# Side-chain replacements in a minibinder against GrpE

The target is the bacterial protein GrpE.

Target sequence: MSKKDQKKDPIQESPAEHAQAQPSAEPDCTPEAETAPDPLVEELEALKNELAEKESKYLRLAAEYDNFRKRSQKEKESAYADAKTDAVSAFLPVYDNLERALKQETCDEAYAKGVEMTMTGLKEIMTRLGIEEIPALGQPFDPSLHNAVMHVEDESAEENTVVEVFQAGFRLGEKVIRFAMVKVAN

Starting minibinder: MSKKEAKRLIRRIKFLVDIGFPAILFFLILKADETKDPDEQEKLAKKIKKVIKDYKEIMEELDELEKEVS

The two are predicted to dock like this:
């Protein structure tokens, strides 16, 4: 009279629903217990499915956030590169003023030495920032680096050669900040 | 103060601003290049932009003052 002996085995293995769906089979004397839906088992499966769904949504949101974060990081890096370029462009007129002062003749050697030392310091700092002067004097004219504002005939110079630099050009890595303004021999 | 003396003083002030301006920018750029934190780089980039703007405004004010005493 034990409930255990009659009901344990058939439930473990086969769905009763599937056995009902076979129309031609008569002798279904399977002692297998029905896999009747246990309300607790159904609730556990529903919670498990809900947890899986929420995990999938969380992973999707986490991926979207990570993509946004990486894009935002690249945008911040680009903003700094632009600011560095703007800063270099903004102080190049000071370089031009110091260069002009070096070319002026003066009888005050202390003043001239002071300007020279200031220019040397400025050039050193520019080099440490990755700013390079564009080679110009005596070079072949290169329209990607030089702006030819004057042309002359100079039989002592090769054709298309820079013979004078009116304003120094500068680059930051591969980016040209300012073209060199030059005179070119024809 | 004579007009000549005022004009000379304004020119001396402009020269000091021109020396200090690249120095401030160089310091900010060096600091931003040393950091690896993109948020700090953005903060420093904004400060660089502000320094450039303030320099332009100061030089414009000094140019106007120089013209008024001429």
């Amino acid at each position: 009279m034990s409930k255990k002996d009659q009901k344990k085995d058939p439930i473990q293995e086969s769905p009763a629903e599937h056995a009902q769906a076979q129309p031609s089979a008569e002798p279904d004397c399977t002692p297998e217990a029905e896999t009747a839906p246990d309300p607790l088992v159904e609730e556990l499966e529903a919670l498990k499915n809900e947890l899986a769904e929420k995990e999938s949504k969380y992973l999707r949101l986490a991926a979207e956030y990570d993509n946004f974060r990486k894009r935002s990081q690249k945008e911040k890096e680009s903003a700094y590169a632009d600011a560095k370029t703007d800063a270099v462009s903004a102080f190049l007129p000071v370089y031009d003023n110091l260069e002009r002062a070096l070319k002026q003749e003066t009888c005050d050697e202390a003043y001239a030495k002071g300007v020279e030392m200031t220019m040397t310091g400025l050039k050193e700092i520019m080099t440490r920032l990755g700013i390079e002067e564009i080679p110009a004097l005596g070079q072949p004219f290169d329209p990607s680096l030089h702006n030819a504002v004057m042309h002359v005939e100079d039989e002592s110079a090769e054709e298309n050669t820079v013979v004078e630099v009116f304003q120094a050009g500068f680059r930051l890595g591969e980016k040209v900040i300012r073209f060199a303004m030059v005179k070119v021999a024809n | 103060m004579s007009k000549k003396e005022a004009k000379r003083l304004i020119r001396r002030i402009k020269f000091l601003v021109d020396i200090g301006f690249p120095a401030i920018l160089f310091f900010l750029i060096l600091k931003a290049d040393e950091t690896k934190d993109p948020d700090e780089q953005e903060k420093l980039a904004k400060k660089i932009k502000k320094v450039i703007k303030d320099y332009k405004e100061i030089m414009e004010e000094l140019d106007e003052l120089e013209k008024e005493v001429s």

Every structure and outcome here reflects how a predictive model sees the interface, and none comes from an experiment.

## I52V

What happens when Ile52, in the binder's second helix, is shortened to valine?

The variant is predicted to bind worse than the starting design, which remains the current lead. Ile52 rests against the target's Asp86, Ala87 and Ala90, and with valine the binder cannot be placed reliably. The two alanines offer little bulk, so the binder may need isoleucine's extra carbon to reach them.

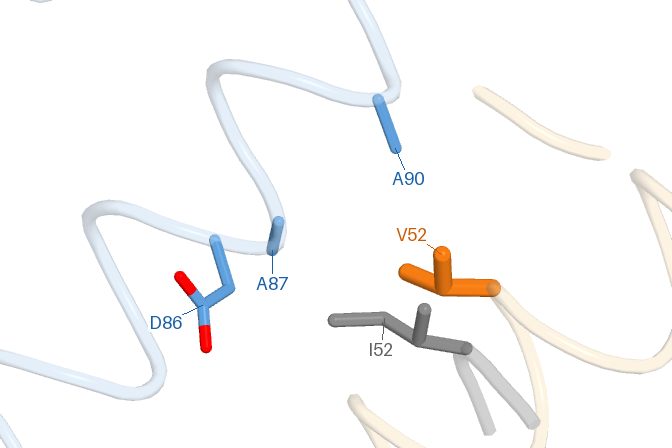
I52V near Asp86, Ala87 and Ala90, with the old side chain in gray, the new one in orange and target residues in blue. Dashes in these pictures mark polar contacts in a single prediction; the text goes by what most predictions agree on, which may be fewer bonds.

## A45M and I52K

How does the second helix take methionine at 45 together with lysine at 52?

This variant scores far below the current lead and is dropped. Ala45 originally touches the target's Tyr80, while Ile52 covers target Asp86, Ala87 and Ala90. Lysine could in principle pair with the aspartate, but no dependable complex emerges. A charge against the alanines or crowding by methionine could each be responsible.

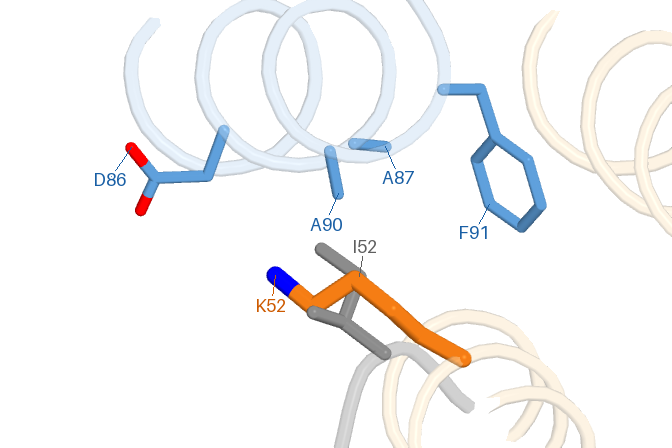
I52K beside target Asp86, Ala87, Ala90 and Phe91.

## E42P

Can proline stand in for Glu42 in the binder's second helix?

It is predicted to impair binding, so glutamate stays. Glu42 lies against the target's Lys76, and the variant's position on GrpE is uncertain. Proline removes a complementary charge and lacks the backbone NH used in helical hydrogen bonding, either of which may matter.

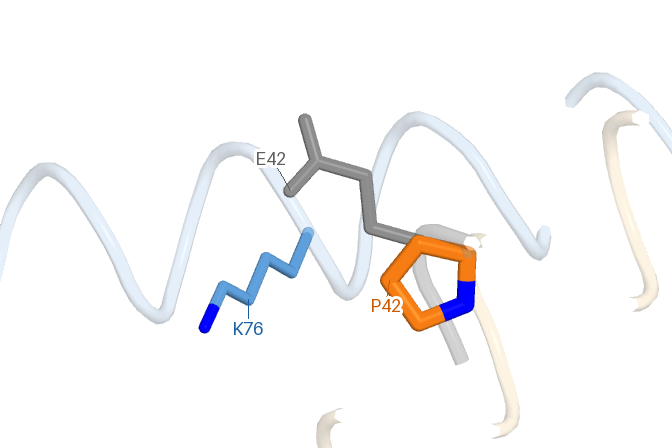
E42P next to target Lys76.

## D18I and A32E

What if the first helix loses an acid at 18 and gains one at 32?

The pair is expected to make a far weaker binder and is not kept. In the current lead, Asp18 meets target Val94 and Ala32 meets target Tyr80. Isoleucine looks like a reasonable partner for valine, whereas glutamate may crowd the tyrosine. Without a trustworthy structure or separate replacements, however, neither can take the blame.

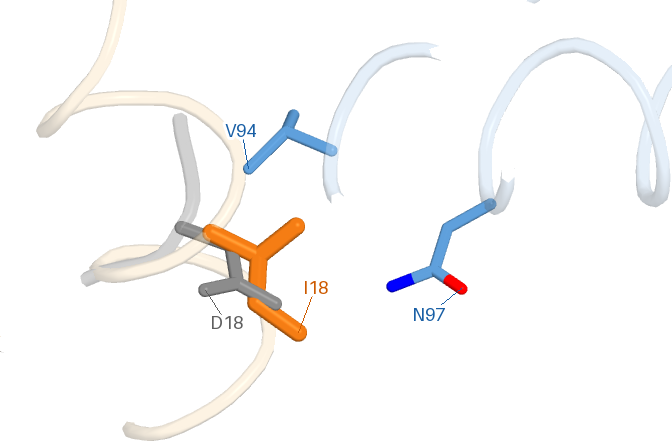
D18I near target Val94 and Asn97, with the variant laid onto the earlier design's pose.

## I29L

Does it matter if Ile29, in the binder's first helix, becomes its isomer leucine?

Yes, I29L is predicted to improve binding, and this variant becomes the current lead. Leu29 keeps the backbone hydrogen bond to target Tyr80 and the contacts with target Lys84 and Leu129, and it also reaches target Ala87. Branching farther from the backbone seems to fill this space better, even though binder Asp33 no longer rests against target Tyr80, nor binder Pro38 against target Lys76.

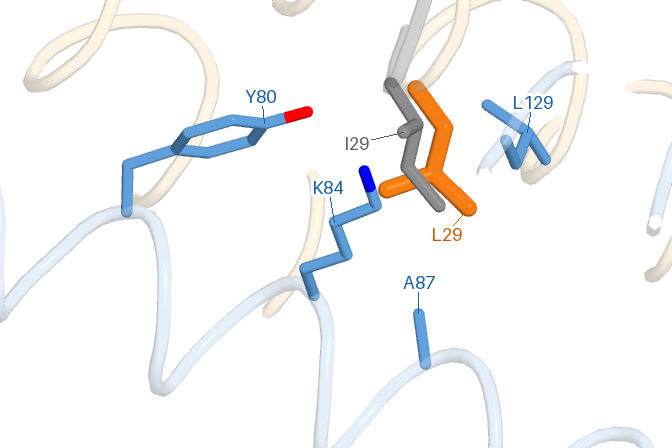
I29L among target Tyr80, Lys84, Ala87 and Leu129.

## F21R and L30M

How do arginine at 21 and methionine at 30 fare in the first helix?

Together they are predicted to be very damaging, and the current lead stands. Binder Phe21 covers target Ala90, and binder Leu30 lies against target Arg128 and Leu129. The variant has no convincing docked arrangement. Putting a charge on a nonpolar patch is a plausible cause, though methionine may contribute.

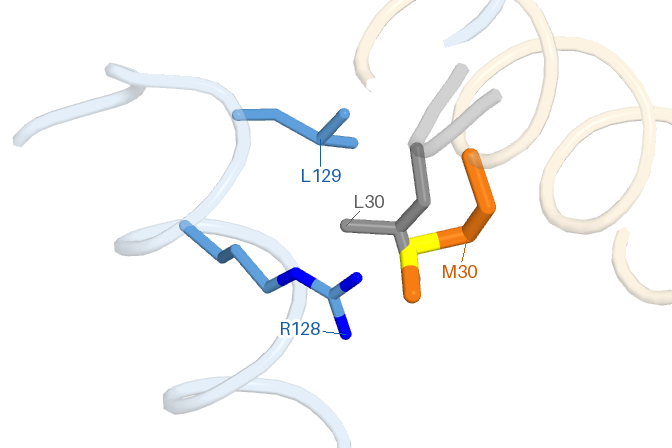
L30M beside target Arg128 and Leu129.

## A32L

What does leucine do in place of the first helix's Ala32?

It scores below the current lead and is set aside. Leu32 still touches target Tyr80, and binder Asp18 gains a hydrogen bond to target Asn97. However, binder Leu29 loses its backbone hydrogen bond to that tyrosine, and binder Ala45 and Lys49 lose their packing against target Tyr80 and Ala83, respectively. The added bulk may wedge the surfaces apart.

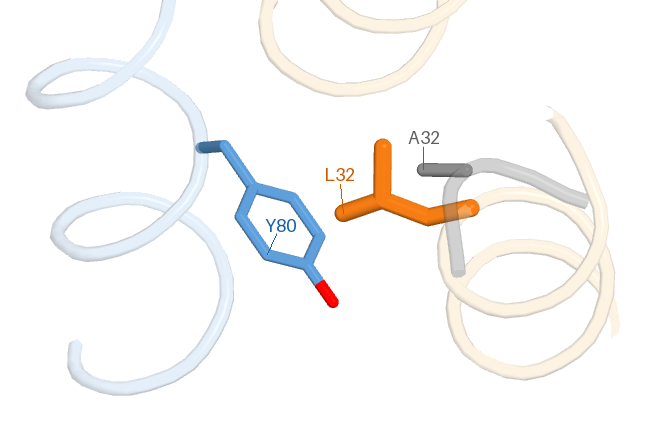
A32L next to target Tyr80.

## K49H

What follows when histidine replaces Lys49 in the binder's second helix?

The variant is expected to be a stronger binder, and K49H is carried forward. Lys49 touches target Ala83 and forms a salt bridge with target Asp86. His49 sits against both and hydrogen-bonds to the aspartate, suggesting that a close polar fit is worth more here than a flexible charge pair. Elsewhere, binder Pro38 gains contact with target Gln73 and Lys76, while binder Pro22 leaves target Val94.

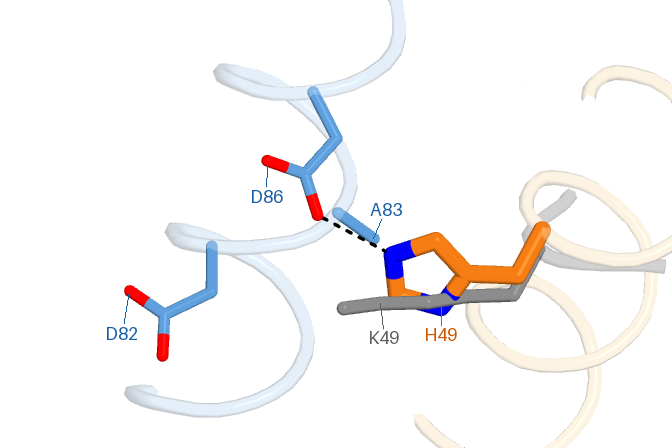
K49H near target Asp82, Ala83 and Asp86.

## F21S

Can serine take over from Phe21 in the binder's first helix?

The variant is predicted to bind far worse, so phenylalanine stays. Its ring covers target Ala90, whereas serine only grazes target Phe91. Binder Pro22 regains target Val94, but binder Phe26 loses target Met126 and Leu129, and binder Leu30 also loses that leucine. The ring therefore seems to help seat the neighboring hydrophobic side chains.

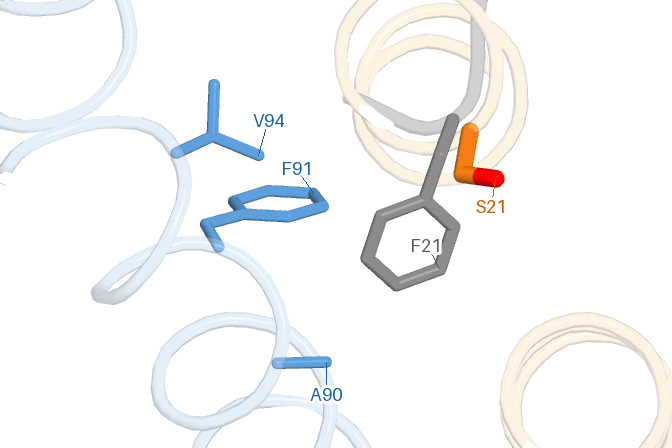
F21S beside target Ala90, Phe91 and Val94.

## Q41F

How does phenylalanine do in place of the second helix's Gln41?

It is predicted to impair binding severely and is discarded. Gln41 lies against target Tyr80, which might seem a good partner for another ring, yet the variant cannot be docked with confidence. The contacts do not explain so large a loss.

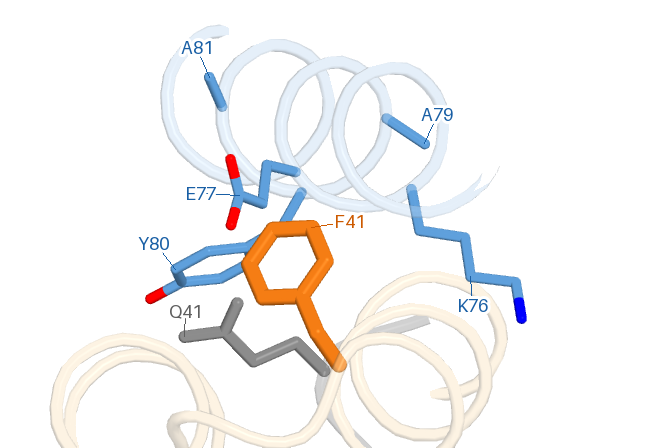
Q41F laid onto the earlier design's pose, with target Lys76, Glu77, Ala79, Tyr80 and Ala81.

## A32G

What if the first helix's Ala32 loses its side chain altogether?

Glycine is predicted to be advantageous and joins the current lead. It makes much less contact with target Tyr80 than alanine does, but binder Asp33 gains a backbone hydrogen bond to that tyrosine. Binder Phe21 and Pro22 pick up target Phe91 and Val94, respectively, while binder Phe26 loses target Met126. Glycine usually costs helix stability, so this result, alongside A32L, suggests that the tyrosine needs room.

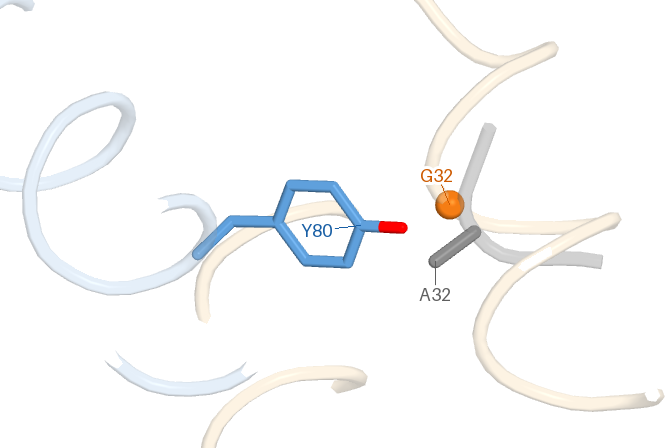
A32G next to target Tyr80.

## D18Q

What is the effect of exchanging the first helix's Asp18 for glutamine?

The variant scores level with the current lead, which keeps Asp18. Both side chains merely brush the target's Val94 and Asn97, so charge and length probably count for little at this position in this design.

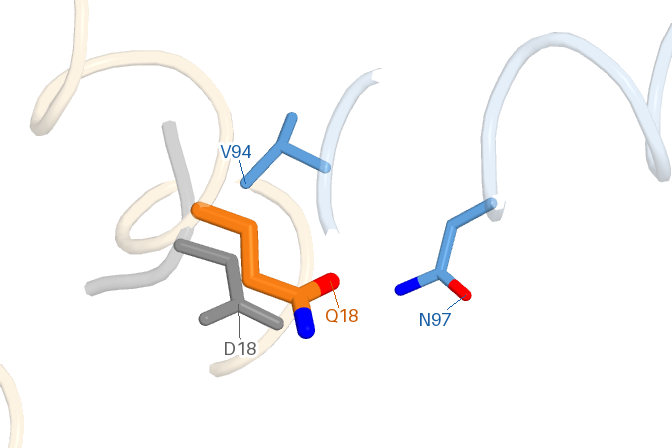
D18Q near target Val94 and Asn97.

## Q41Y

How does tyrosine fare at position 41 of the second helix?

It is predicted to be tolerated, with no clear gain, and is not adopted. Tyr41 keeps glutamine's contact with target Tyr80 and adds target Glu77, while binder Leu44 also reaches the target's tyrosine. More contacts need not mean a better design. The contrast with Q41F could reflect either the hydroxyl or the Gly32 now in the binder.

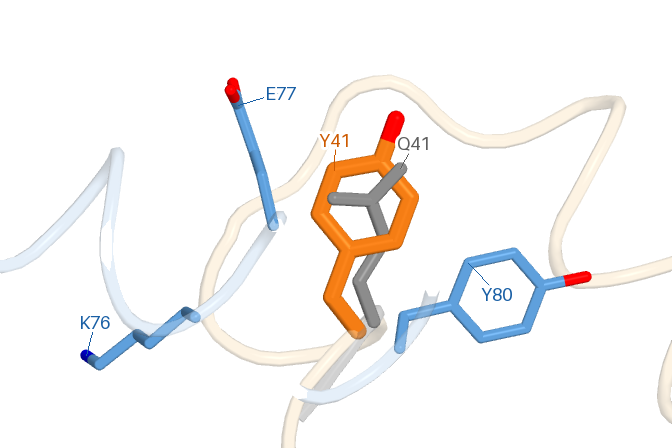
Q41Y beside target Lys76, Glu77 and Tyr80.

## P22A and Q41L

What comes of pairing alanine at 22, in the first helix, with leucine at 41, in the second?

The variant is predicted to bind better, and both replacements enter the current lead. Ala22 keeps proline's contact with target Phe91 but loses target Val94, and Leu41 spans target Glu77 as well as Tyr80. Binder Phe15 and Ile19 now reach target Leu98, and binder Asp18 hydrogen-bonds to target Asn97, although binder Phe21 loses target Phe91. Removing proline may let the first helix lie more evenly along GrpE, but neither replacement is tested alone.

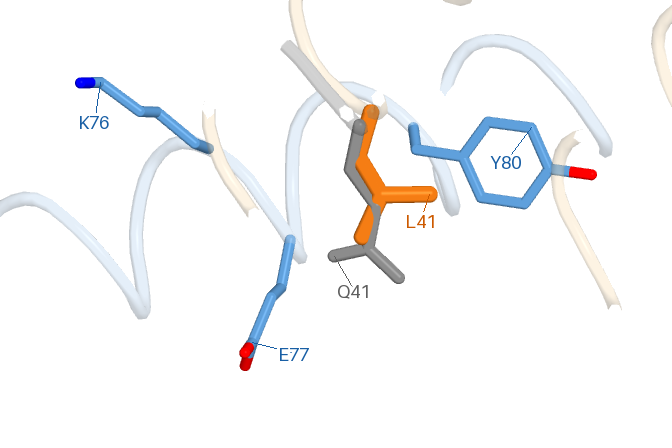
Q41L beside target Lys76, Glu77 and Tyr80.

## I19L

Does switching isoleucine to leucine matter at position 19 of the first helix?

Predicted binding is essentially unchanged, and Ile19 stays. Either isomer meets the target's Leu98, so this hydrophobic contact appears insensitive to where the side chain branches.

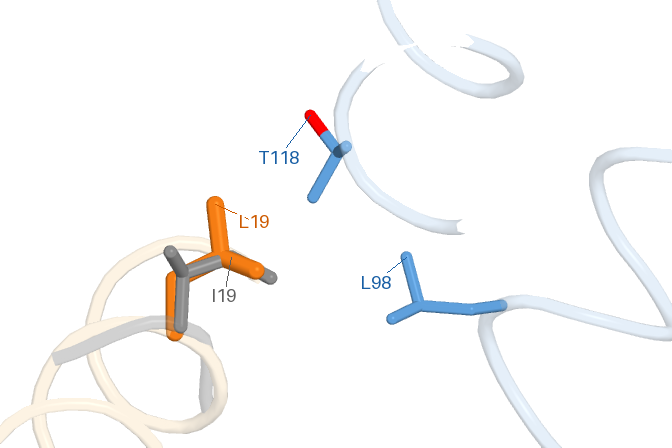
I19L near target Leu98 and Thr118.

## L29I and D33V

What happens when the first helix returns to isoleucine at 29 and takes valine at 33?

The variant is expected to be a weaker binder, so neither replacement is kept. Ile29 retains the backbone hydrogen bond to target Tyr80 but loses leucine's packing against that residue and target Ala87. Val33 only skims the tyrosine, giving up aspartate's hydrogen bonds to it and the salt bridge with target Lys84. New contacts from binder Leu44 to target Tyr80 and binder Ile48 to target Ala87 apparently do not compensate. Both replacements may contribute.

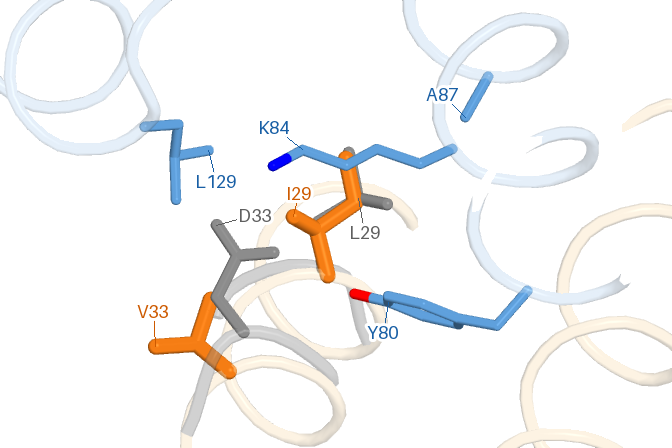
L29I and D33V among target Tyr80, Lys84, Ala87 and Leu129.

## P22A, I29L, A32G, Q41L and K49H together

The best design overall carries these five replacements. It is predicted to bind far better than the starting design, and its interface is modelled with confidence.

Final sequence: MSKKEAKRLIRRIKFLVDIGFAAILFFLLLKGDETKDPDELEKLAKKIHKVIKDYKEIMEELDELEKEVS

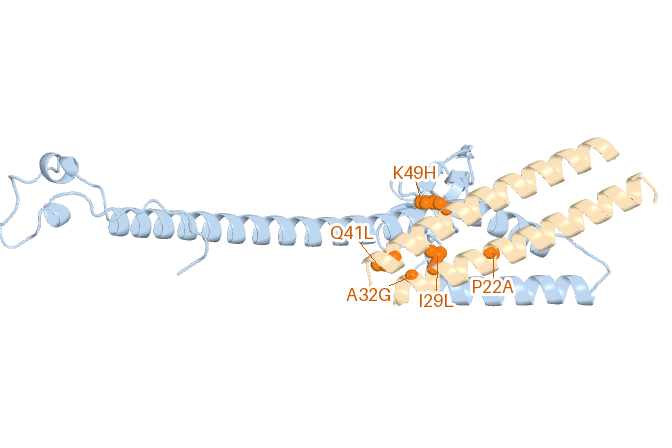
The whole final complex, with the target in pale blue, the binder in pale orange and side chains that differ from the start as orange spheres.

## What GrpE asks of a binder

The predictions favor a hydrophobic face on the binder's first helix. Phe21 covers target Ala90, Leu29 reaches target Ala87, and Phe26 and Leu30 meet the target's patch around Ile125 and Leu129. On the second helix, they favor isoleucine at 52 and histidine at 49, which both touches and hydrogen-bonds to target Asp86.

Around target Tyr80, the favored binder leaves room with Gly32 and keeps Asp33 for hydrogen bonds and a salt bridge to target Lys84. Binder Ala22 and Leu41 are favored as a pair, while glutamine at 18 and leucine at 19 make little difference.

The predictions argue against shrinking binder residues 21 or 52, adding bulk at 32, and placing proline at 42 or phenylalanine at 41. Positive charges at 21 and 52 also look risky, though that evidence comes only from paired replacements.